Client: My target is a PIN domain-containing protein from Pleurocapsales, and the site spans helices, neighbouring loops and a little of a strand. My binder is a nanobody.

Target: MKYLLDTHSLLWAVFEPDKLSTKAQKIISDQNNIICVSLISLWEISIKQNIGRLDIPKGFFEVVREGGFEMLSLTIPQIQQYRTLPLHHRDPFDRILVVQARQQKLILITRDSEISKYDVKIVKA

Starting nanobody: QVQLVESGGGLVQAGGSLRLSCAASGFTSSIIAMGWYRQAPGKEREFVAAIIRESGVTYYADSVKGRFTISRDNAKNTVYLQMNSLKPEDTAVYYCAVRLGVFFFSVNAMDYWGQGTQVTVSS

Structure prediction before any mutation:
């Protein structure tokens, strides 16, 4: 089974794993699951650091790069599919994650209830 | 047979130092990360430090940052915890732990545990 962490779930997984739901913790803990992280989430984190809205401990990006996650890059087909995504959610970072999850048939781990309005499988973070 | 063998615990005066070792053997899957947890009497087991095996990137609990150093010897599948400036509140059983899956240091996520080694810091 392949899962995609949204940006906030990634931050919890690395820094505050006990804040994740019991179900999300079991999924991430199971070594038979593939846990994906999007470069879009890393970019969102960098933006928040730049504008002073997020303080990230030293080594975070190295942990993500080397921590056994499957890293997802943004592709042109994903950008094209973004144009047709209904406007249930306004955050462009979350909307791209929905496109990536749909295209690659990933289950999205998120606490954002607005994401459930899309045709994507979710697990509550 | 999978084994984690801790050593190096003991009794030490406050301000002193100890070095813990944990040797891992019998693993057929790749180890992603190794680390240390501790459990004081009447308390839950808590995270201390972790190291990603391949890169050597380290992560520490706030309570030990600057005082403890985790390191590894990949040829021996061994991880070390150098504990300096020890305080009475560091008194606990220290457990070595192994993570085979993605980096995720929740106590319920560790795949294997050692038997533990006692560290006692007297005032």
């Amino acid at each position: 089974m392949k899962y995609l962490l949204d940006t906030h779930s990634l931050l919890w997984a690395v820094f505050e794993p006990d804040k994740l739901s019991t179900k999300a913790q079991k999924i991430i803990s199971d070594q038979n699951n593939i846990i994906c992280v999007s470069l879009i989430s890393l970019w969102e984190i960098s933006i928040k650091q730049n504008i002073g809205r997020l303080d990230i401990p030293k080594g975070f990006f190295e942990v993500v790069r080397e921590g056994g996650f499957e890293m997802l890059s943004l592709t042109i087909p994903q950008i094209q599919q973004y144009r047709t995504l209904p406007l249930h959610h306004r955050d462009p970072f979350d909307r791209i994650l929905v496109v990536q999850a749909r295209q690659q048939k990933l289950i999205l781990i998120t606490r954002d209830s607005e994401i459930s309005k899309y045709d994507v499988k979710i697990v509550k973070a | 047979q999978v084994q984690l063998v801790e050593s190096g615990g003991g009794l030490v005066q406050a301000g002193g130092s100890l070095r813990l070792s944990c040797a891992a053997s019998g693993f057929t899957s790749s180890i992603i990360a190794m680390g240390w947890y501790r459990q004081a009497p009447g308390k839950e087991r808590e995270f201390v430090a972790a190291i990603i095996r391949e890169s050597g990137v380290t992560y520490y609990a706030d309570s030990v940052k600057g005082r403890f150093t985790i390191s590894r010897d990949n040829a021996k599948n061994t991880v070390y915890l150098q504990m300096n400036s020890l305080k009475p509140e560091d008194t606990a059983v220290y457990y070595c732990a192994v993570r085979l899956g993605v980096f995720f240091f929740s106590v319920n996520a560790m795949d294997y545990w050692g038997q533990g080694t006692q560290v006692t810091v007297s005032s």

Consultant: Everything I say about structures and outcomes comes from computation, not measurement. Residues are numbered sequentially along each chain, not by an antibody scheme. Each variant is compared with the parent, meaning the best design so far.

Client: Is the D111L variant predicted to be the better binder here?

Consultant: No, predicted far worse. D111 in CDR3 only grazes target Q31, yet with leucine there is no reliable model of the complex. So small a contact does not explain the loss.

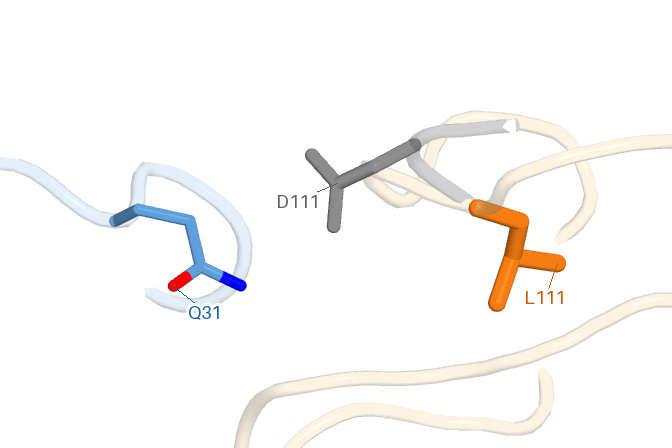
D111L near target Q31, with the old side chain gray, the new one orange and target residues blue. The close-ups each come from a single predicted structure, whose polar contacts are dashed; the text counts only contacts that most of the models share.

Client: Should I expect I52T to boost binding?

Consultant: Yes, a boost is likely, and this becomes the parent. I52 in CDR2 rests against target V63 and E66. The smaller threonine keeps the E66 contact and adds a hydrogen bond to it, which plausibly suits an acidic neighbour. The backbone of binder E54 also bonds to E66, although their negative charges come close. Binder S55 shifts its packing from target E66 to E62, which binder V57 leaves.

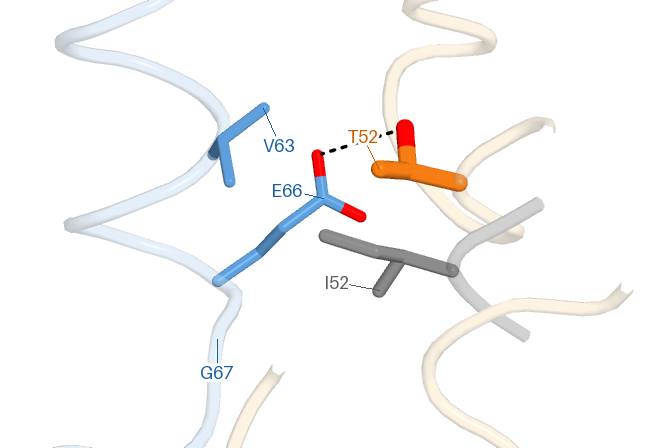
I52T with target V63, E66 and G67.

Client: What's the effect of T52F on binding?

Consultant: Negative, by prediction. Phenylalanine touches target V63, E66 and G67 but cannot make threonine's hydrogen bond. Binder E54 also loses its backbone bond to E66, and binder S55 leaves target E62. Extra packing seems a poor trade for these contacts.

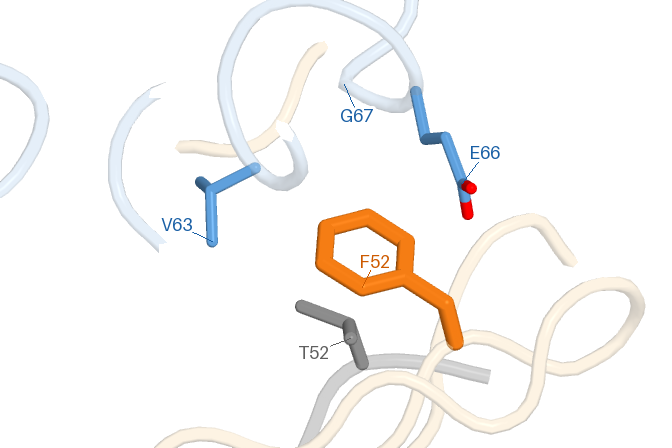
T52F with target V63, E66 and G67.

Client: Is V102Y predicted to bind better?

Consultant: No, predicted much worse. V102 in CDR3 nestles against target I35, G68 and F69. Tyrosine keeps these and bonds to the backbone of target N33, but binder I32 leaves target G67, binder T52 loses its bond to target E66, and binder S55 leaves target E62. The large ring may be accommodated at the other loops' expense.

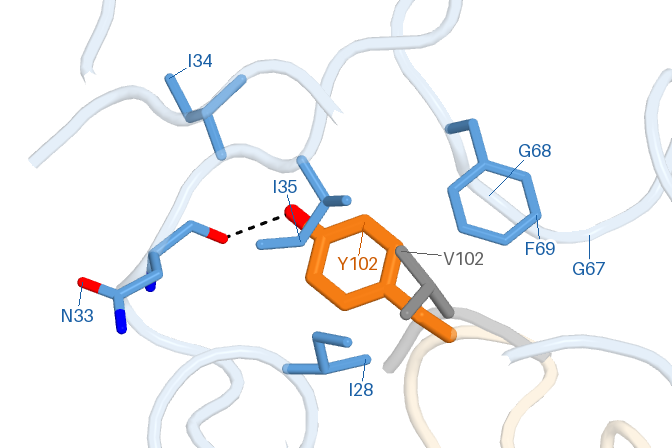
V102Y among target residues including N33, I35, G68 and F69.

Client: Should I expect a boost from I32V?

Consultant: No, expect no change. Both side chains at this CDR1 position lie against target G67, so isoleucine's extra carbon appears dispensable. Binder A109 picks up target S29 without evident benefit, and the parent keeps I32.

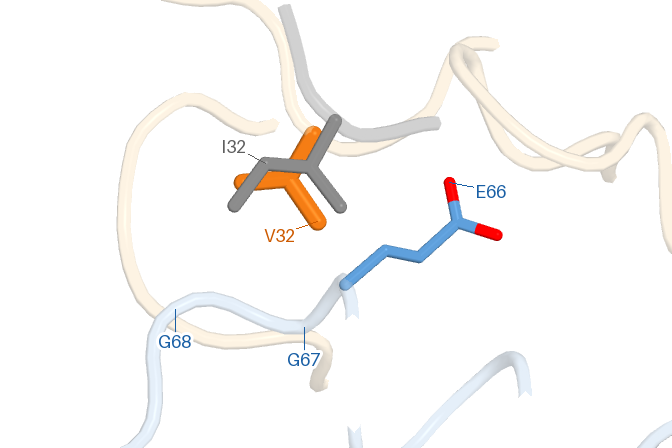
I32V with target E66, G67 and G68.

Client: How does S106K affect binding?

Consultant: The predicted effect is strongly negative. S106 in CDR3 touches target P17 and hydrogen-bonds to Q25, whereas lysine only brushes P17. Binder Y59 also leaves target F15, and binder R99 loses its bond to target I28 and its packing on S29. A long, charged chain probably cannot replace a short hydroxyl-bearing one here.

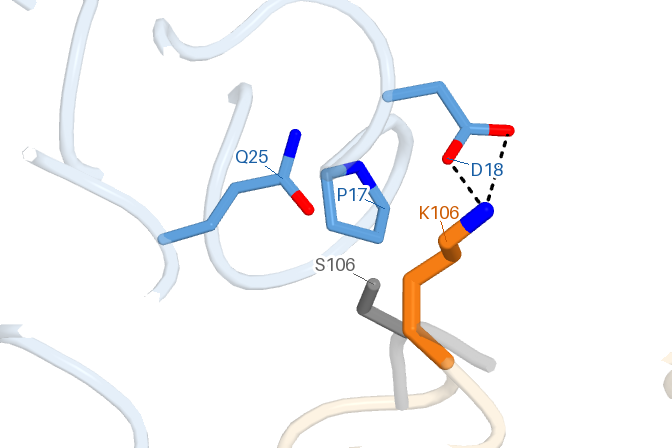
S106K with target P17, D18 and Q25.

Client: Is the R53D variant predicted to be the better binder?

Consultant: No, predicted comparable, so R53 stays. This CDR2 arginine hardly reaches target E66, and aspartate has no lasting contact, which may be why reversing the charge is tolerated. Binder F105, A109 and D111 gain contacts with target P17, S29 and Q31 respectively, to no net advantage.

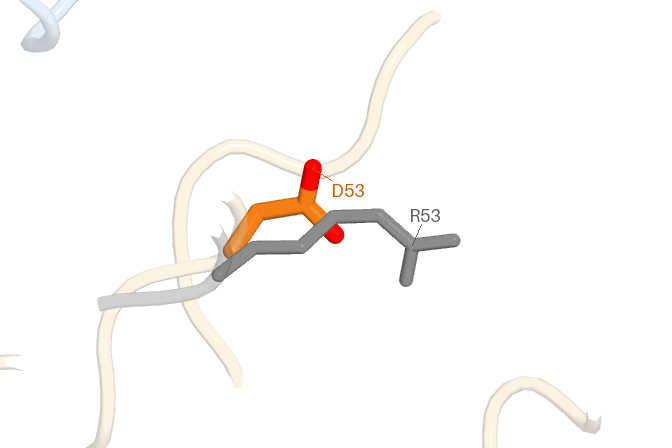
R53D, with no target residue near enough to draw.

Client: Should I expect R99F to boost binding?

Consultant: No, expect a steep decline. R99 in CDR3 hydrogen-bonds to the backbone of target I28 and S29. Phenylalanine has no side-chain donors and finds no stable contact. Binder F103 and F104 shift their contacts, while binder V102 leaves target I35 and G68, suggesting that arginine holds the loop in position.

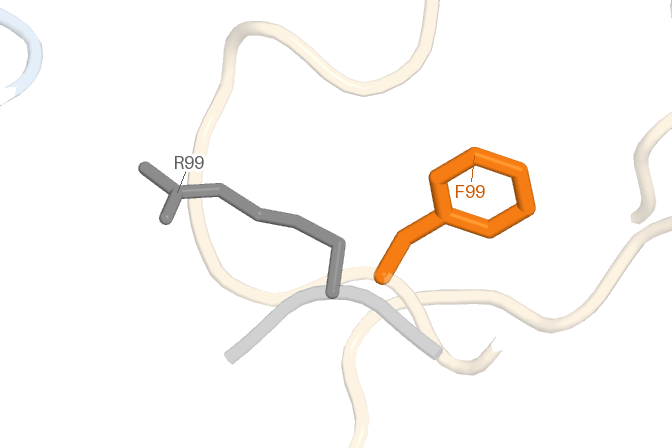
R99F, with the old binder laid onto the new pose and no target residue near enough to draw.

Client: What does S55R do to binding?

Consultant: Negative, and the predicted loss is large. S55 in CDR2 sits against target E62 and hydrogen-bonds to E66 through both backbone and side chain. Arginine might seem a match for those glutamates, but the complex can no longer be modelled with confidence. Excess bulk is one possible reason.

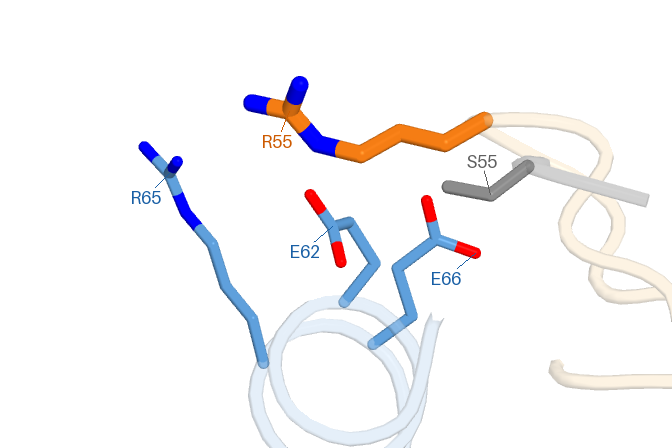
S55R with target E62, R65 and E66.

Client: Is R99Y predicted to improve on the parent?

Consultant: No, predicted far worse. Despite its hydroxyl, tyrosine replaces neither of arginine's bonds to the backbone of target I28 and S29. Binder I32 loses target G67, and binder F103 loses packing against target V14 and G67. Arginine's reach and donor geometry seem to matter.

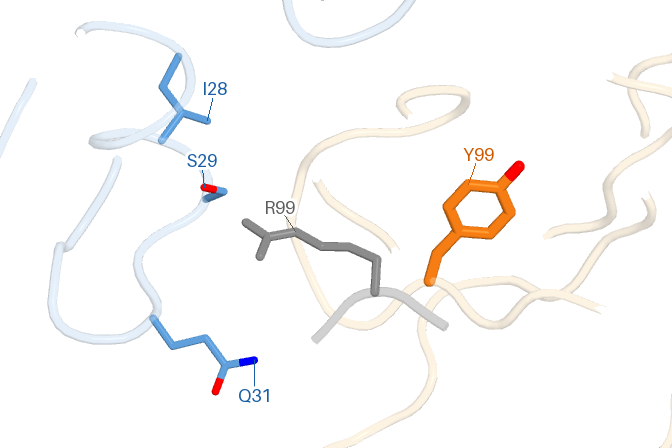
R99Y with target I28, S29 and Q31.

Client: Should I expect F104P to help binding?

Consultant: No, expect a sharp decline. F104 in CDR3 fills a largely hydrophobic patch of target A13, P17, L20, Q25 and I28. Proline misses L20 and Q25, and its constrained backbone may distort the loop: binder R99 loses its bond to I28, and binder I32 and F103 stop packing against target G67.

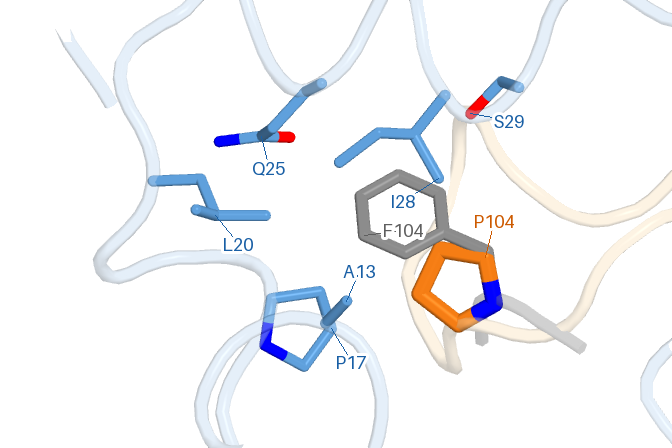
F104P among target residues including A13, P17, L20, Q25 and I28.

Client: What's the effect of R53S?

Consultant: Neutral, as modelled, so the parent stands. Serine gives up arginine's glancing contact with target E66 and makes no steady one of its own. Together with R53D, this suggests the side chain contributes little.

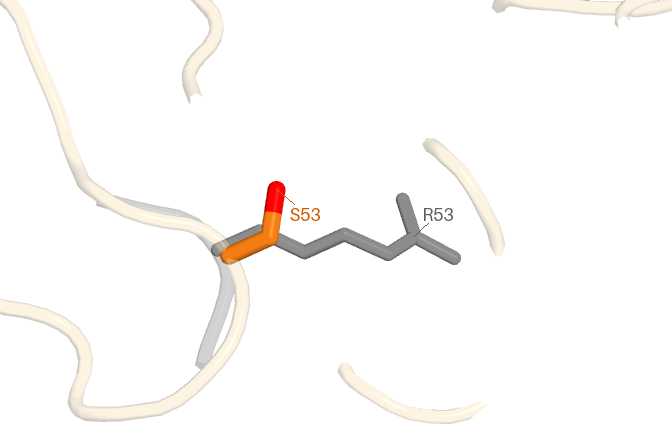
R53S, with no target residue near enough to draw.

Client: Is the Y59F variant predicted to be the better binder?

Consultant: Yes, predicted better, and it joins I52T in the parent. Y59 in CDR2 lies against target F15 and V63. Phenylalanine keeps both and adds target V14, while binder A109 meets target S29. Removing the hydroxyl probably lets the ring settle onto this nonpolar surface.

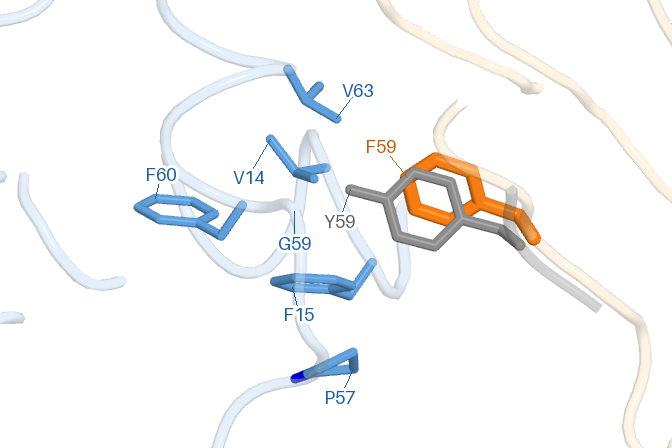
Y59F among target residues including V14, F15 and V63.

Client: Should I expect T52Y to boost binding?

Consultant: No, expect a large decline. Tyrosine exchanges threonine's hydrogen bond to target E66 for packing against V63 and E66, and binder S55 leaves target E62. As with phenylalanine, the ring seems too bulky for CDR2 to sit as before.

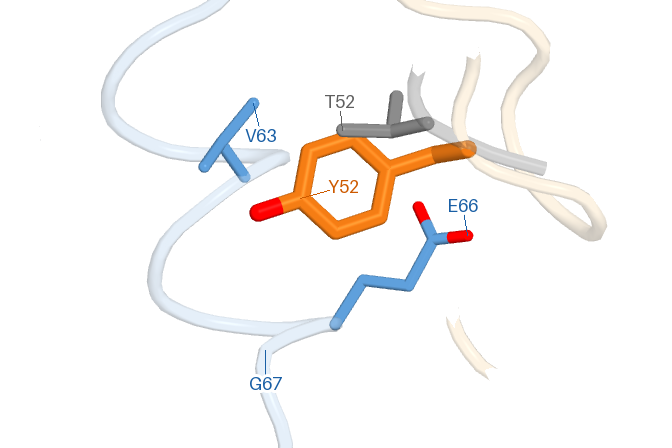
T52Y with target V63, E66 and G67.

Client: What's the effect of R99Y now that the parent carries F59?

Consultant: Strongly negative again in the prediction. The bonds to the backbone of target I28 and S29 vanish, and tyrosine finds no stable partner. This time binder V102 loses target G68 and binder F103 loses target V14, so F59 apparently cannot make up for the missing arginine.

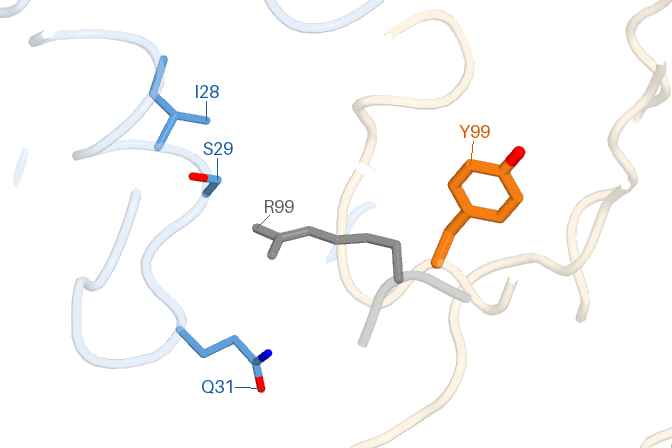
R99Y with target I28, S29 and Q31.

Client: Is F105Y predicted to bind better?

Consultant: Yes, predicted better, and it is carried forward with I52T and Y59F. F105 in CDR3 only skims target P17. Tyrosine packs against it and hydrogen-bonds to the backbone of target F15, while binder D111 gains contact with target Q31. The hydroxyl probably helps because it has a polar partner, unlike the one removed at binder position 59.

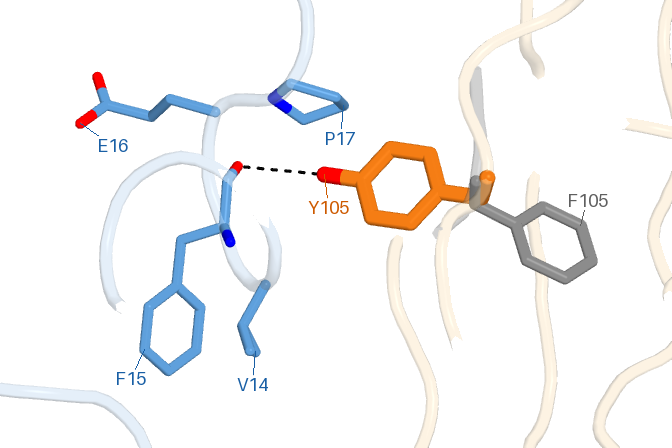
F105Y with target V14, F15, E16 and P17.

Client: Should I expect a boost from T52Y on this parent?

Consultant: No, expect a steep decline. Here T52 merely grazes target V63, so a lost threonine hydrogen bond cannot be the explanation. Tyrosine packs against target V63 and E66, and binder F104 gains target S29. However, binder S55 and F59 lose target E62 and V63 respectively, and binder R99 loses its bond to target I28. Bulk is the likelier problem.

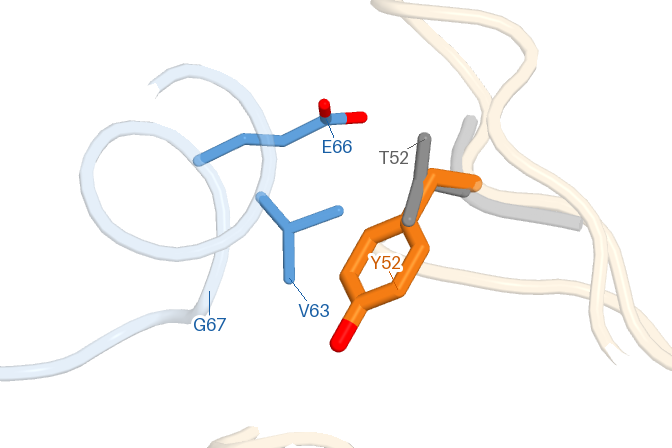
T52Y with target V63, E66 and G67.

Client: And the effect of A109L?

Consultant: Negative, by a wide predicted margin. A109 in CDR3 touches target S29, and leucine reaches Q25 as well. Binder V102 gains target I28, and binder F103 gains packing against target G67. These added contacts do not explain the loss.

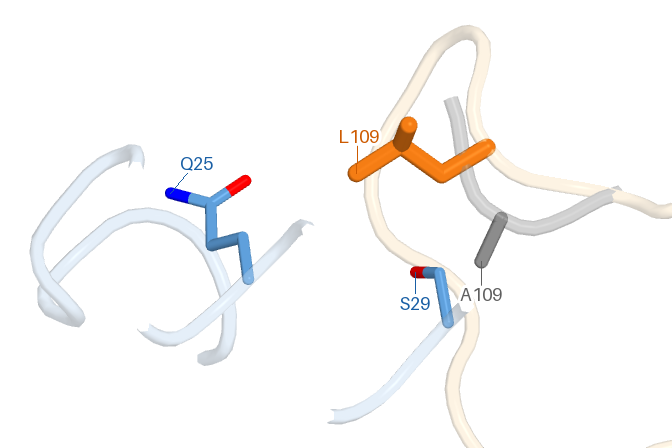
A109L with target Q25 and S29.

Client: Which design comes out best overall?

Consultant: The one carrying I52T, Y59F and F105Y. It is predicted to bind far better than the starting nanobody, and its interface is modelled with confidence.

Final nanobody: QVQLVESGGGLVQAGGSLRLSCAASGFTSSIIAMGWYRQAPGKEREFVAAITRESGVTFYADSVKGRFTISRDNAKNTVYLQMNSLKPEDTAVYYCAVRLGVFFYSVNAMDYWGQGTQVTVSS

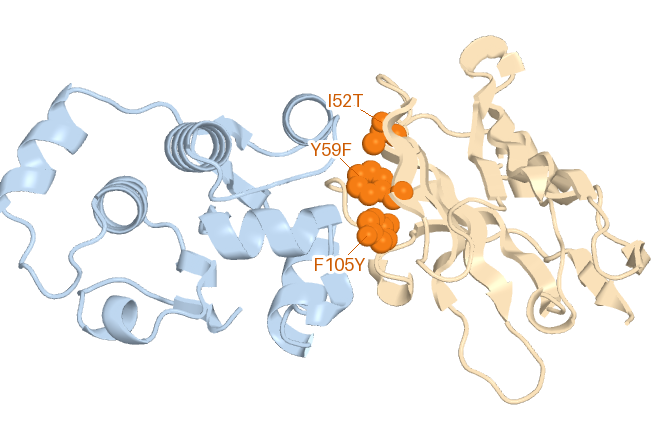
The final complex, with the target pale blue, the binder pale orange and the side chains changed by I52T, Y59F and F105Y as orange spheres.

Client: So what does this target want from a binder?

Consultant: The predictions favor a hydrophobic centre bordered by well-placed hydrogen bonds. In CDR3, that means a compact V102 against target I35, G68 and F69, and an aromatic F104 in the patch around target A13, L20 and I28. Binder F103, never varied, covers target V14 and V63 and pairs backbones with G67. Around them, binder R99 bonds to the backbone of target I28 and S29, binder Y105 to the backbone of target F15, and binder S106 to target Q25.

In CDR2, they favor a nonpolar ring at 59 over target V14, F15 and V63, and small polar side chains at 52 and 55 near target E62 and E66. Binder position 53 tolerates aspartate or serine, and 32 tolerates valine.

They disfavor aromatic rings at binder positions 52, 99 and 102, long positive side chains at 55 and 106, proline at 104, and leucine at 109 or 111. Extra contacts alone are a poor guide: the predicted gains come from small changes that match a side chain's polarity to the surface it faces.